Side-chain replacements in a minibinder against Pseudonocardia lactoylglutathione lyase

The target, lactoylglutathione lyase from Pseudonocardia, was represented by this sequence: MDVGPPVIARISGAMLAVQDQDVMVGFFEKLGFCKTVDRALWPGARWVEVALPNAETSIVLTPARAYHREPDRLYTLTLSCHDLLATAETLRAAGIEVDGPTHEPSGSYIQVVDPEGRVLFVDDKADPAA

The starting design was a 72-residue minibinder: DEYEELKEFAKEKAKKLLGNVDDDSLEVEKLGENEETGLVGFKIYDINNPSIIYYVVVYFEDGEPYSFAFVN

This is the structural model for those sequences.
Amino acid sequence: MDVGPPVIARISGAMLAVQDQDVMVGFFEKLGFCKTVDRALWPGARWVEVALPNAETSIVLTPARAYHREPDRLYTLTLSCHDLLATAETLRAAGIEVDGPTHEPSGSYIQVVDPEGRVLFVDDKADPAA
Amino acid sequence: DEYEELKEFAKEKAKKLLGNVDDDSLEVEKLGENEETGLVGFKIYDINNPSIIYYVVVYFEDGEPYSFAFVN
Repeated sequence: MDVGPPVIARISGAMLAVQDQDVMVGFFEKLGFCKTVDRALWPGARWVEVALPNAETSIVLTPARAYHREPDRLYTLTLSCHDLLATAETLRAAGIEVDGPTHEPSGSYIQVVDPEGRVLFVDDKADPAA
Repeated sequence: DEYEELKEFAKEKAKKLLGNVDDDSLEVEKLGENEETGLVGFKIYDINNPSIIYYVVVYFEDGEPYSFAFVN
């Protein structure tokens, strides 16, 4: 029995309010993201998105200062990689603070510190089961 | 005037998100305006529940108002 397409097609984006959009773009580029949108809103405010190649979902880096708010203190998303040890080595070589790998019964992960001090969890679940 | 129309449009959007608060309870702060594109940014919250804040970007396209950025 064929099932039609799902009502929702994709998760379009996740918001993160940041202090410095360019610094955060640089951080995400080291993780393999590319800047996909950089559009002026008004003087001192830009709409900036980063995404992985071929991804359907972007991270929207919102300008906390221009929105008269504090930057977000926590991530509400997690990321996956193919190889935790190789990823940790690559990120450390790029000057990024990384803790781990940590191995637990529930799974393995690293903790990556972004330039503004937030901790981002990265697990090794990028590859689907066989 | 176009600015006031966008401001009222933004307030009406925020009321729907905040559960029909009175206009007297809304704080509306202009974040900025792009004179070339006509985009306007607002920060809106209910003074009685200020921990929930909505940020709205509004503009005209073909004479109709639109909005797109609803974040907390």

The target site comprised the strand residues Met15, Ala17, Leu41, Trp42, Trp47 and Thr62, the helical residues Ala66 and Tyr67, and the loop residues Pro43, His68 and Arg69. The binder faced this aromatic-rich surface with its four strands and C-terminal loop. All structures and changes in binding were computed for each variant rather than measured. Each mutant was made from, and compared with, the reference, meaning the best design up to that point. All replacements were in the binder.

Following Leu39→Lys and Tyr55→Ala, the binder was predicted to bind less tightly than the starting design, which remained the reference. Leu39 had rested against target Leu41, and Tyr55 against target Tyr67 and Arg69. The mutant could not be placed reliably on the target. Adding charge at a hydrophobic contact and removing an aromatic ring were both plausible costs.

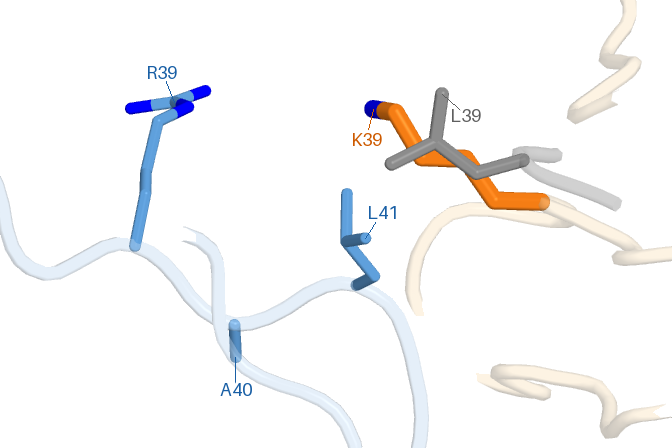
Leu39→Lys near target Arg39, Ala40 and Leu41, with the old side chain gray, the new one orange and target residues blue. Each close-up shows one of several predicted models, with close polar atoms joined by dashes; the text goes by what most predictions agree on, which may be fewer bonds.

In the mutant with Val71→Arg and Asn72→Met, predicted recognition of the target was greatly improved, and it became the reference. Within the terminal loop, Arg71 only grazed target Met15, against which valine had packed. Met72 kept the backbone hydrogen bond to target Arg69 and added packing against Thr62, Tyr67 and Arg69, suggesting that a flexible nonpolar chain suited this patch. Elsewhere, binder Phe70 gained contact with target Trp47, while Leu39 took over from Val57 against target Trp42.

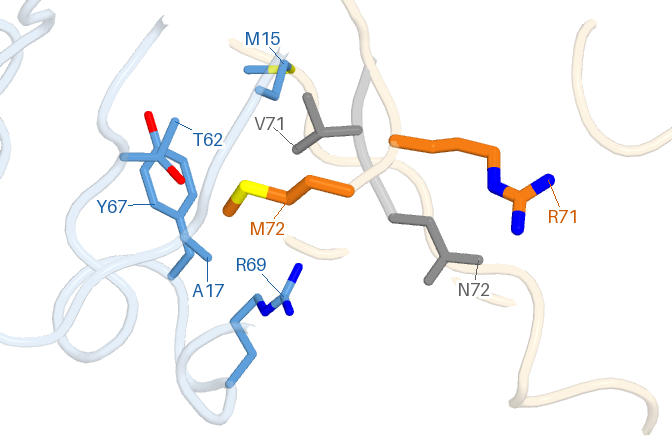
Asn72→Met and Val71→Arg with target Met15, Ala17, Thr62, Tyr67 and Arg69.

Carrying Lys43→Gly, the binder was expected to bind far less readily, and the replacement was discarded. Lys43, on the second strand, had donated a hydrogen bond to the backbone of target His68, whereas glycine made no lasting contact. Losing that bond was a likely cause, although glycine also tends to destabilize strands.

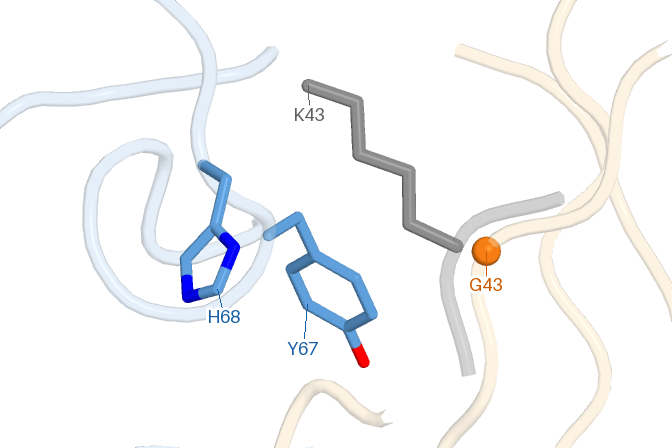
Lys43→Gly beside target Tyr67 and His68.

Upon Glu33→Arg and Phe70→Gln, the complex was predicted to form less readily, so neither was kept. Position 33 only skirted target Trp42 and Pro43 with either charge. On the fourth strand, Phe70 had lain against target Met15, Trp47 and Tyr67, and glutamine lost the Tyr67 contact. A polar amide was probably a poor substitute for a ring in these nonpolar surroundings.

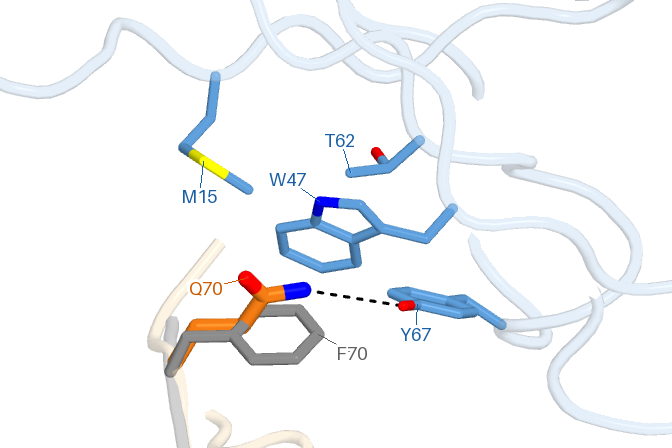
Phe70→Gln among target Met15, Trp47, Thr62 and Tyr67.

Following Glu33→Lys, Val57→His and Met72→Asn, modelled binding was tighter, and all three passed into the reference. Lys33 stayed peripheral, and Asn72 gave up methionine's packing and backbone hydrogen bond. On the third strand, where valine had scarcely reached target Trp42, His57 met Leu41, Trp42 and Trp47 of the target and hydrogen-bonded to its Tyr67. A ring able both to pack and to bond offered the likeliest explanation, although it was not tested alone.

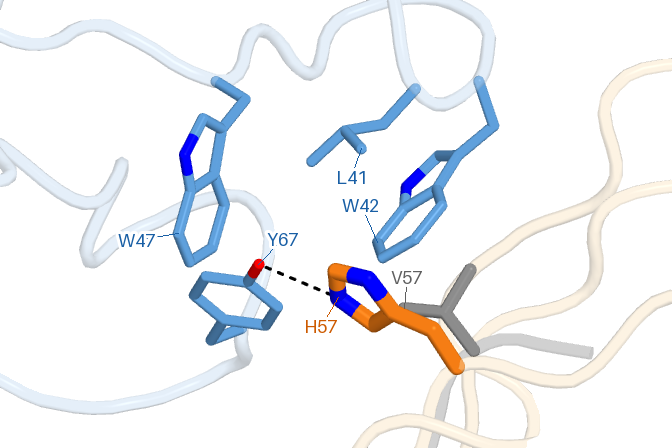
Val57→His among target Leu41, Trp42, Trp47 and Tyr67.

In the Lys43→Val mutant, computed recognition was far poorer, and the reference stood. Valine merely brushed target Tyr67 and could not bond to the His68 backbone, while binder Glu29 lost its packing against that histidine. Because valine is well suited to strands, this result pointed to lysine's reach and amino group as the missing features.

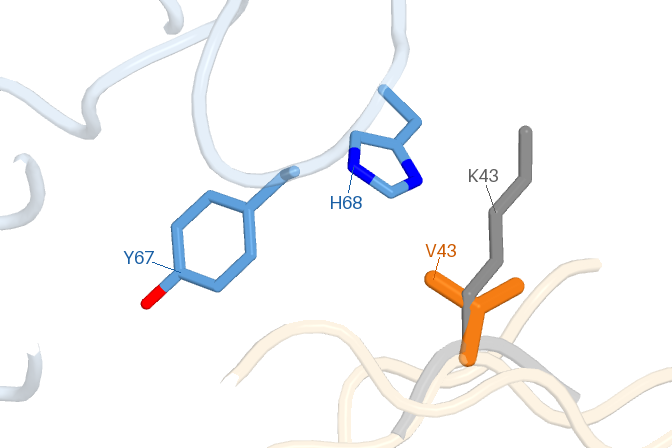
Lys43→Val beside target Tyr67 and His68.

With Lys43→Leu and Phe70→Leu, the binder was predicted to bind less readily, and both were dropped. Leu43 again lacked the hydrogen bond to target His68. Leu70 still met target Met15, Trp47 and Tyr67, but not Thr62, which phenylalanine reached in this reference. The contacts did not explain why the penalty was milder than with valine at position 43.

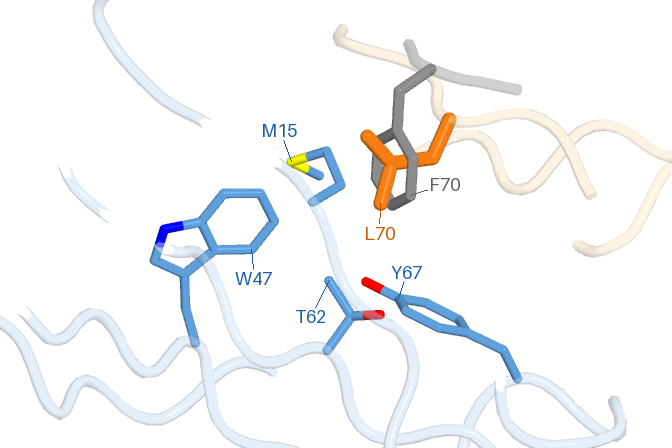
Phe70→Leu among target Met15, Trp47, Thr62 and Tyr67.

Upon Lys33→Trp, Gly41→Ile and Phe68→Tyr, the modelled complex formed far less readily, leaving the reference unchanged. Trp33 remained at the margin. Ile41 pressed against target Trp42, but binder Leu39 lost its contact there, and Tyr68 no longer held target Trp47 as phenylalanine had. Bulk at position 41 may have displaced neighbouring side chains, or the new hydroxyl may have been unwelcome beside Trp47.

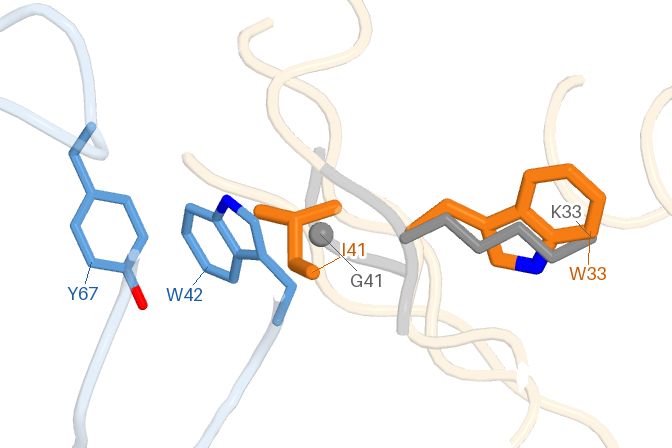
Lys33→Trp and Gly41→Ile with target Trp42 and Tyr67.

Following Lys30→Glu, Leu31→Tyr and Lys43→Arg, the binder was expected to bind far less tightly, and none was retained. Lys30 had hardly contacted the target, but Leu31, on the first strand, had sat among target Trp42, Tyr67 and His68, with a backbone hydrogen bond to Trp42. No dependable arrangement emerged for the mutant, so crowding by tyrosine and disruption of the Lys43 hydrogen bond remained conjectures.

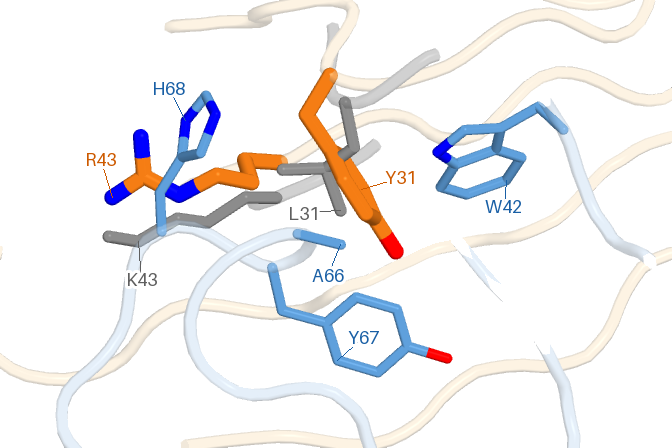
Leu31→Tyr and Lys43→Arg with target Trp42, Ala66, Tyr67 and His68.

In the mutant with Glu29→Gln, Leu31→Met and His57→Tyr, predicted recognition was much poorer, and the reference was kept. Glu29 had hydrogen-bonded to target His68 and His57 to target Tyr67, while Leu31 contacted both partners. Tyrosine may have been too large for histidine's space, but the mutant's position was too uncertain to assign a cause.

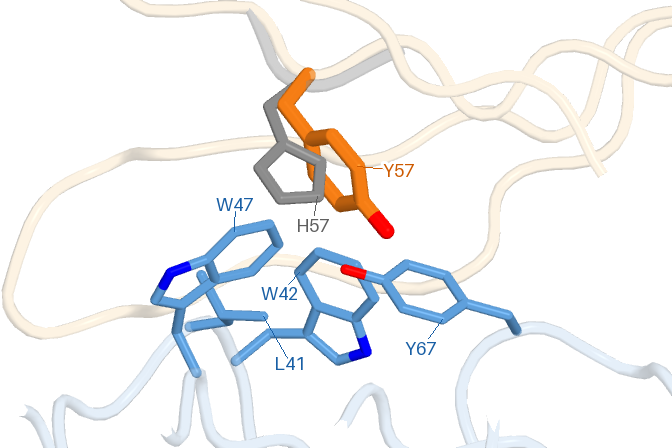
His57→Tyr, with the mutant laid onto the reference's pose, among target Leu41, Trp42, Trp47 and Tyr67.

Bearing Glu29→Arg, Leu31→Phe and His57→Glu, the binder was computed to bind far less readily and was set aside. The same positions were altered, and again no reliable complex resulted. Reversing the charge beside target His68, enlarging residue 31, or placing a carboxylate against the target's tryptophans could each have contributed.

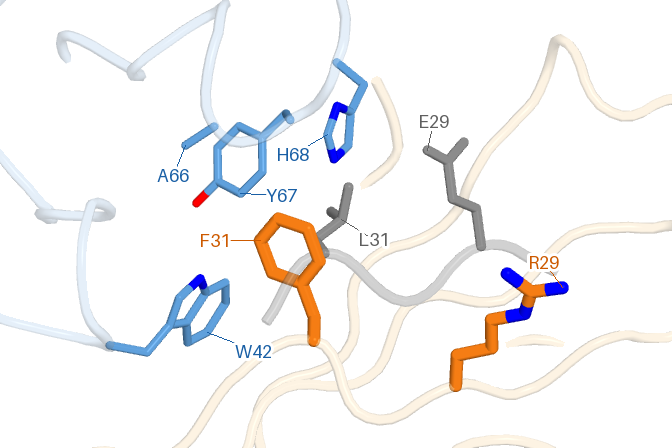
Leu31→Phe and Glu29→Arg with target Trp42, Ala66, Tyr67 and His68.

Upon Glu5→Arg, Tyr55→Phe and Glu61→Val, the complex was predicted to form about as readily as before, and the reference did not change. Position 5, in the helix, and position 61, on the third strand, had no persistent target contact before or after. Phe55 reproduced tyrosine's packing against target Tyr67 and Arg69, suggesting that the hydroxyl contributed little.

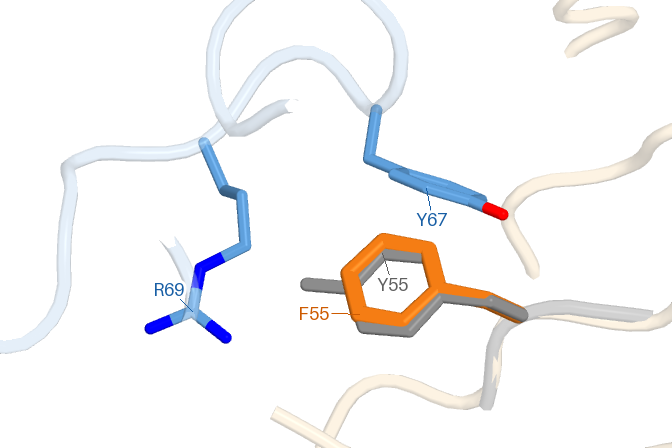
Tyr55→Phe beside target Tyr67 and Arg69.

Following Leu31→Asn, modelled binding was far weaker, and leucine was retained. Asparagine preserved the backbone hydrogen bond to target Trp42 and the contacts with Trp42 and Tyr67, but exchanged packing against target His68 for a hydrogen bond. Binder Leu39 also lost contact with target Leu41. The new bond presumably did not repay the cost of stripping water from an amide among aromatic rings.

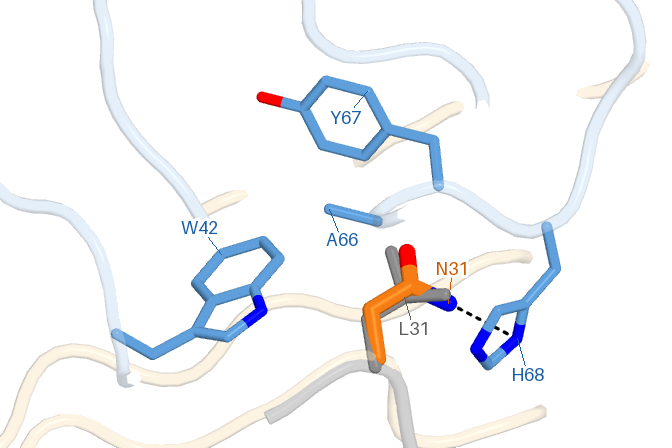
Leu31→Asn among target Trp42, Ala66, Tyr67 and His68.

In the Asn72→Met mutant, predicted recognition improved, and this design became the reference. Asparagine had only glanced off target Arg69, whereas methionine restored the backbone hydrogen bond to it and the packing against target Thr62, Tyr67 and Arg69. Binder Tyr55 lost its Arg69 contact. This single replacement isolated the benefit of methionine and implied that the earlier mutant containing His57 had improved despite losing it.

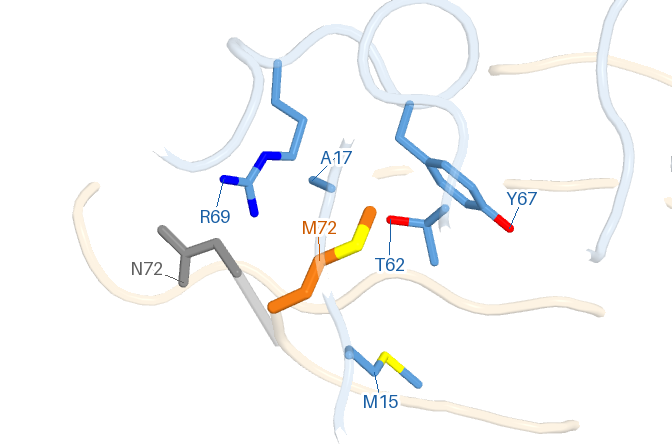
Asn72→Met with target Met15, Ala17, Thr62, Tyr67 and Arg69.

Carrying Lys30→Glu and Leu31→Met, the binder was expected to bind less readily, and neither was adopted. Residue 30 remained in marginal contact with target His68, and Met31 kept leucine's backbone hydrogen bond and all its packing partners. The contacts therefore did not explain the decline, which may have reflected methionine's greater flexibility or the reversed charge.

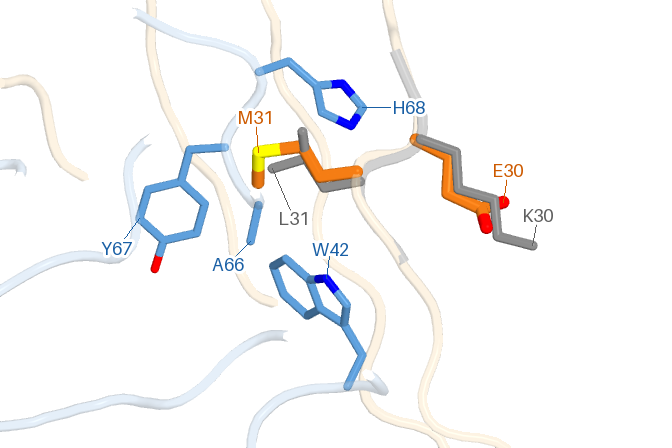
Leu31→Met and Lys30→Glu with target Trp42, Ala66, Tyr67 and His68.

Upon Leu39→Ile, Tyr55→Ile and Met72→Asp, the computed complex formed much less readily, and the reference held. Ile39 largely lost leucine's contact with target Leu41 and Trp42, while Ile55 still met target Tyr67. Asp72 formed a salt bridge with target Arg69 in place of methionine's packing and backbone bond. The charge pair apparently could not compensate for the combined losses, even with a new hydrogen bond from binder Lys43 to the backbone of target Tyr67.

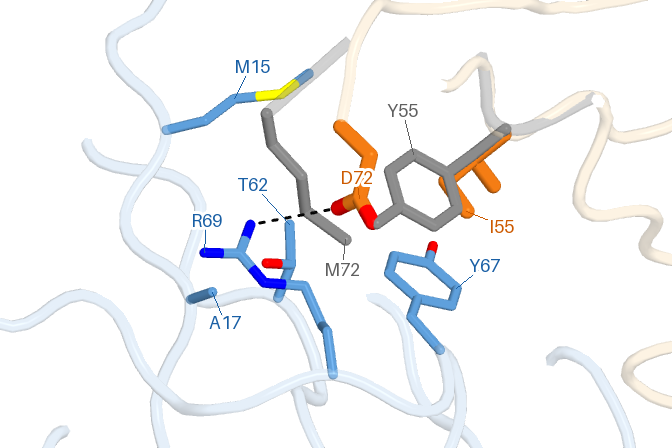
Met72→Asp and Tyr55→Ile with target Met15, Ala17, Thr62, Tyr67 and Arg69.

Following Phe70→Trp, the binder was predicted to bind far less tightly, so phenylalanine stayed. Tryptophan contacted the same target residues, Met15, Trp47 and Tyr67. However, binder Met72 now reached target Ala17 and lost its backbone hydrogen bond to Arg69, suggesting that the larger ring had pushed the terminal loop out of place.

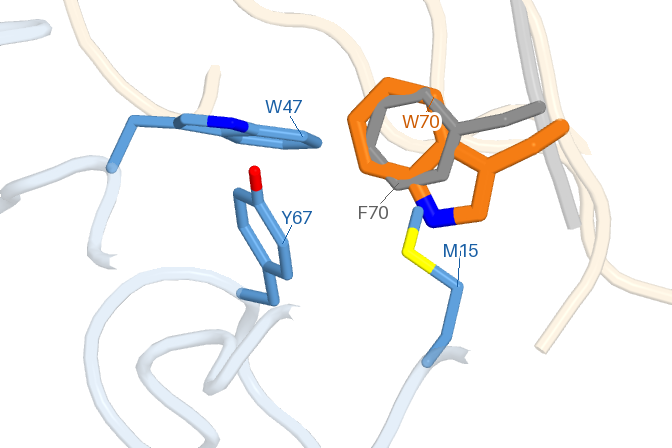
Phe70→Trp among target Met15, Trp47 and Tyr67.

In the mutant with Lys33→Ile, Ile47→Lys and Tyr55→Phe, modelled recognition was poorer, and none was carried forward. Binder residue 33 still only skimmed target Trp42 and Pro43, and binder residue 47, in a loop, had no stable contact in either form. Phe55 kept target Tyr67 as a partner and added Arg69. Nothing in these contacts accounted for the loss.

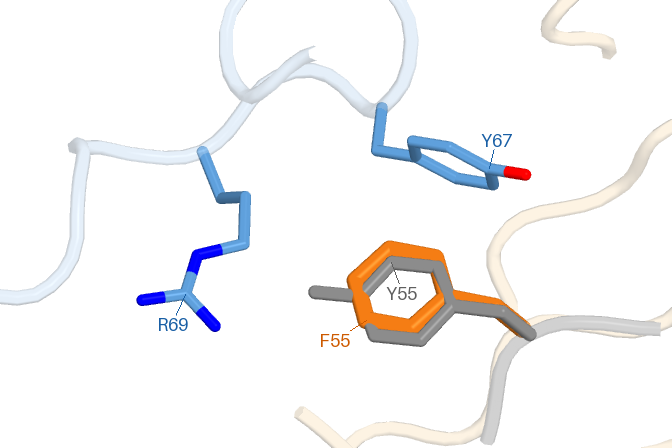
Tyr55→Phe with target Tyr67 and Arg69.

The best design overall was the reference produced by the single Asn72→Met replacement. It differed from the start by Glu33→Lys, Val57→His, Val71→Arg and Asn72→Met, and was predicted to bind far more tightly, through a confidently modelled interface.

Its sequence was: DEYEELKEFAKEKAKKLLGNVDDDSLEVEKLGKNEETGLVGFKIYDINNPSIIYYVHVYFEDGEPYSFAFRM

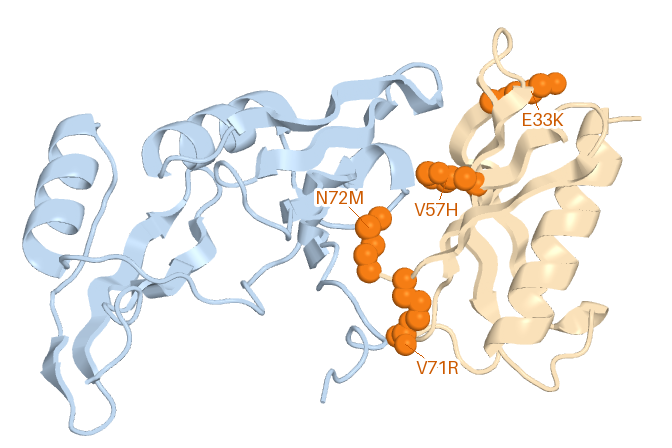
The whole final complex, with the target pale blue, the binder pale orange and side chains that differ from the start as orange spheres.

Taken together, the predictions favored a sheet that covered the target's Trp42, Trp47 and Tyr67 with closely fitted side chains, supported by hydrogen bonds. Single replacements gave the firmest evidence for four binder residues: nonpolar leucine at 31, lysine at 43 to reach the backbone of target His68, phenylalanine rather than tryptophan at 70, and methionine at 72 across target Thr62, Tyr67 and Arg69. Combined replacements more tentatively favored histidine at 57, glutamate at 29, leucine at 39, phenylalanine at 68 and an aromatic ring at 55. Binder Asn34, which bonded to the backbone of target Leu41, was never varied, and no separate benefit was established for Lys33 or Arg71.

The predictions disfavored a polar side chain at 31, a short or nonpolar one at 43 and extra bulk at 70. Mutants with large aromatic residues at 31 or 57, or with isoleucine at 41, also fared poorly, though always alongside other replacements. Designs that gained a hydrogen bond or salt bridge while surrendering nonpolar packing at 31 or 72 were predicted to bind much more weakly.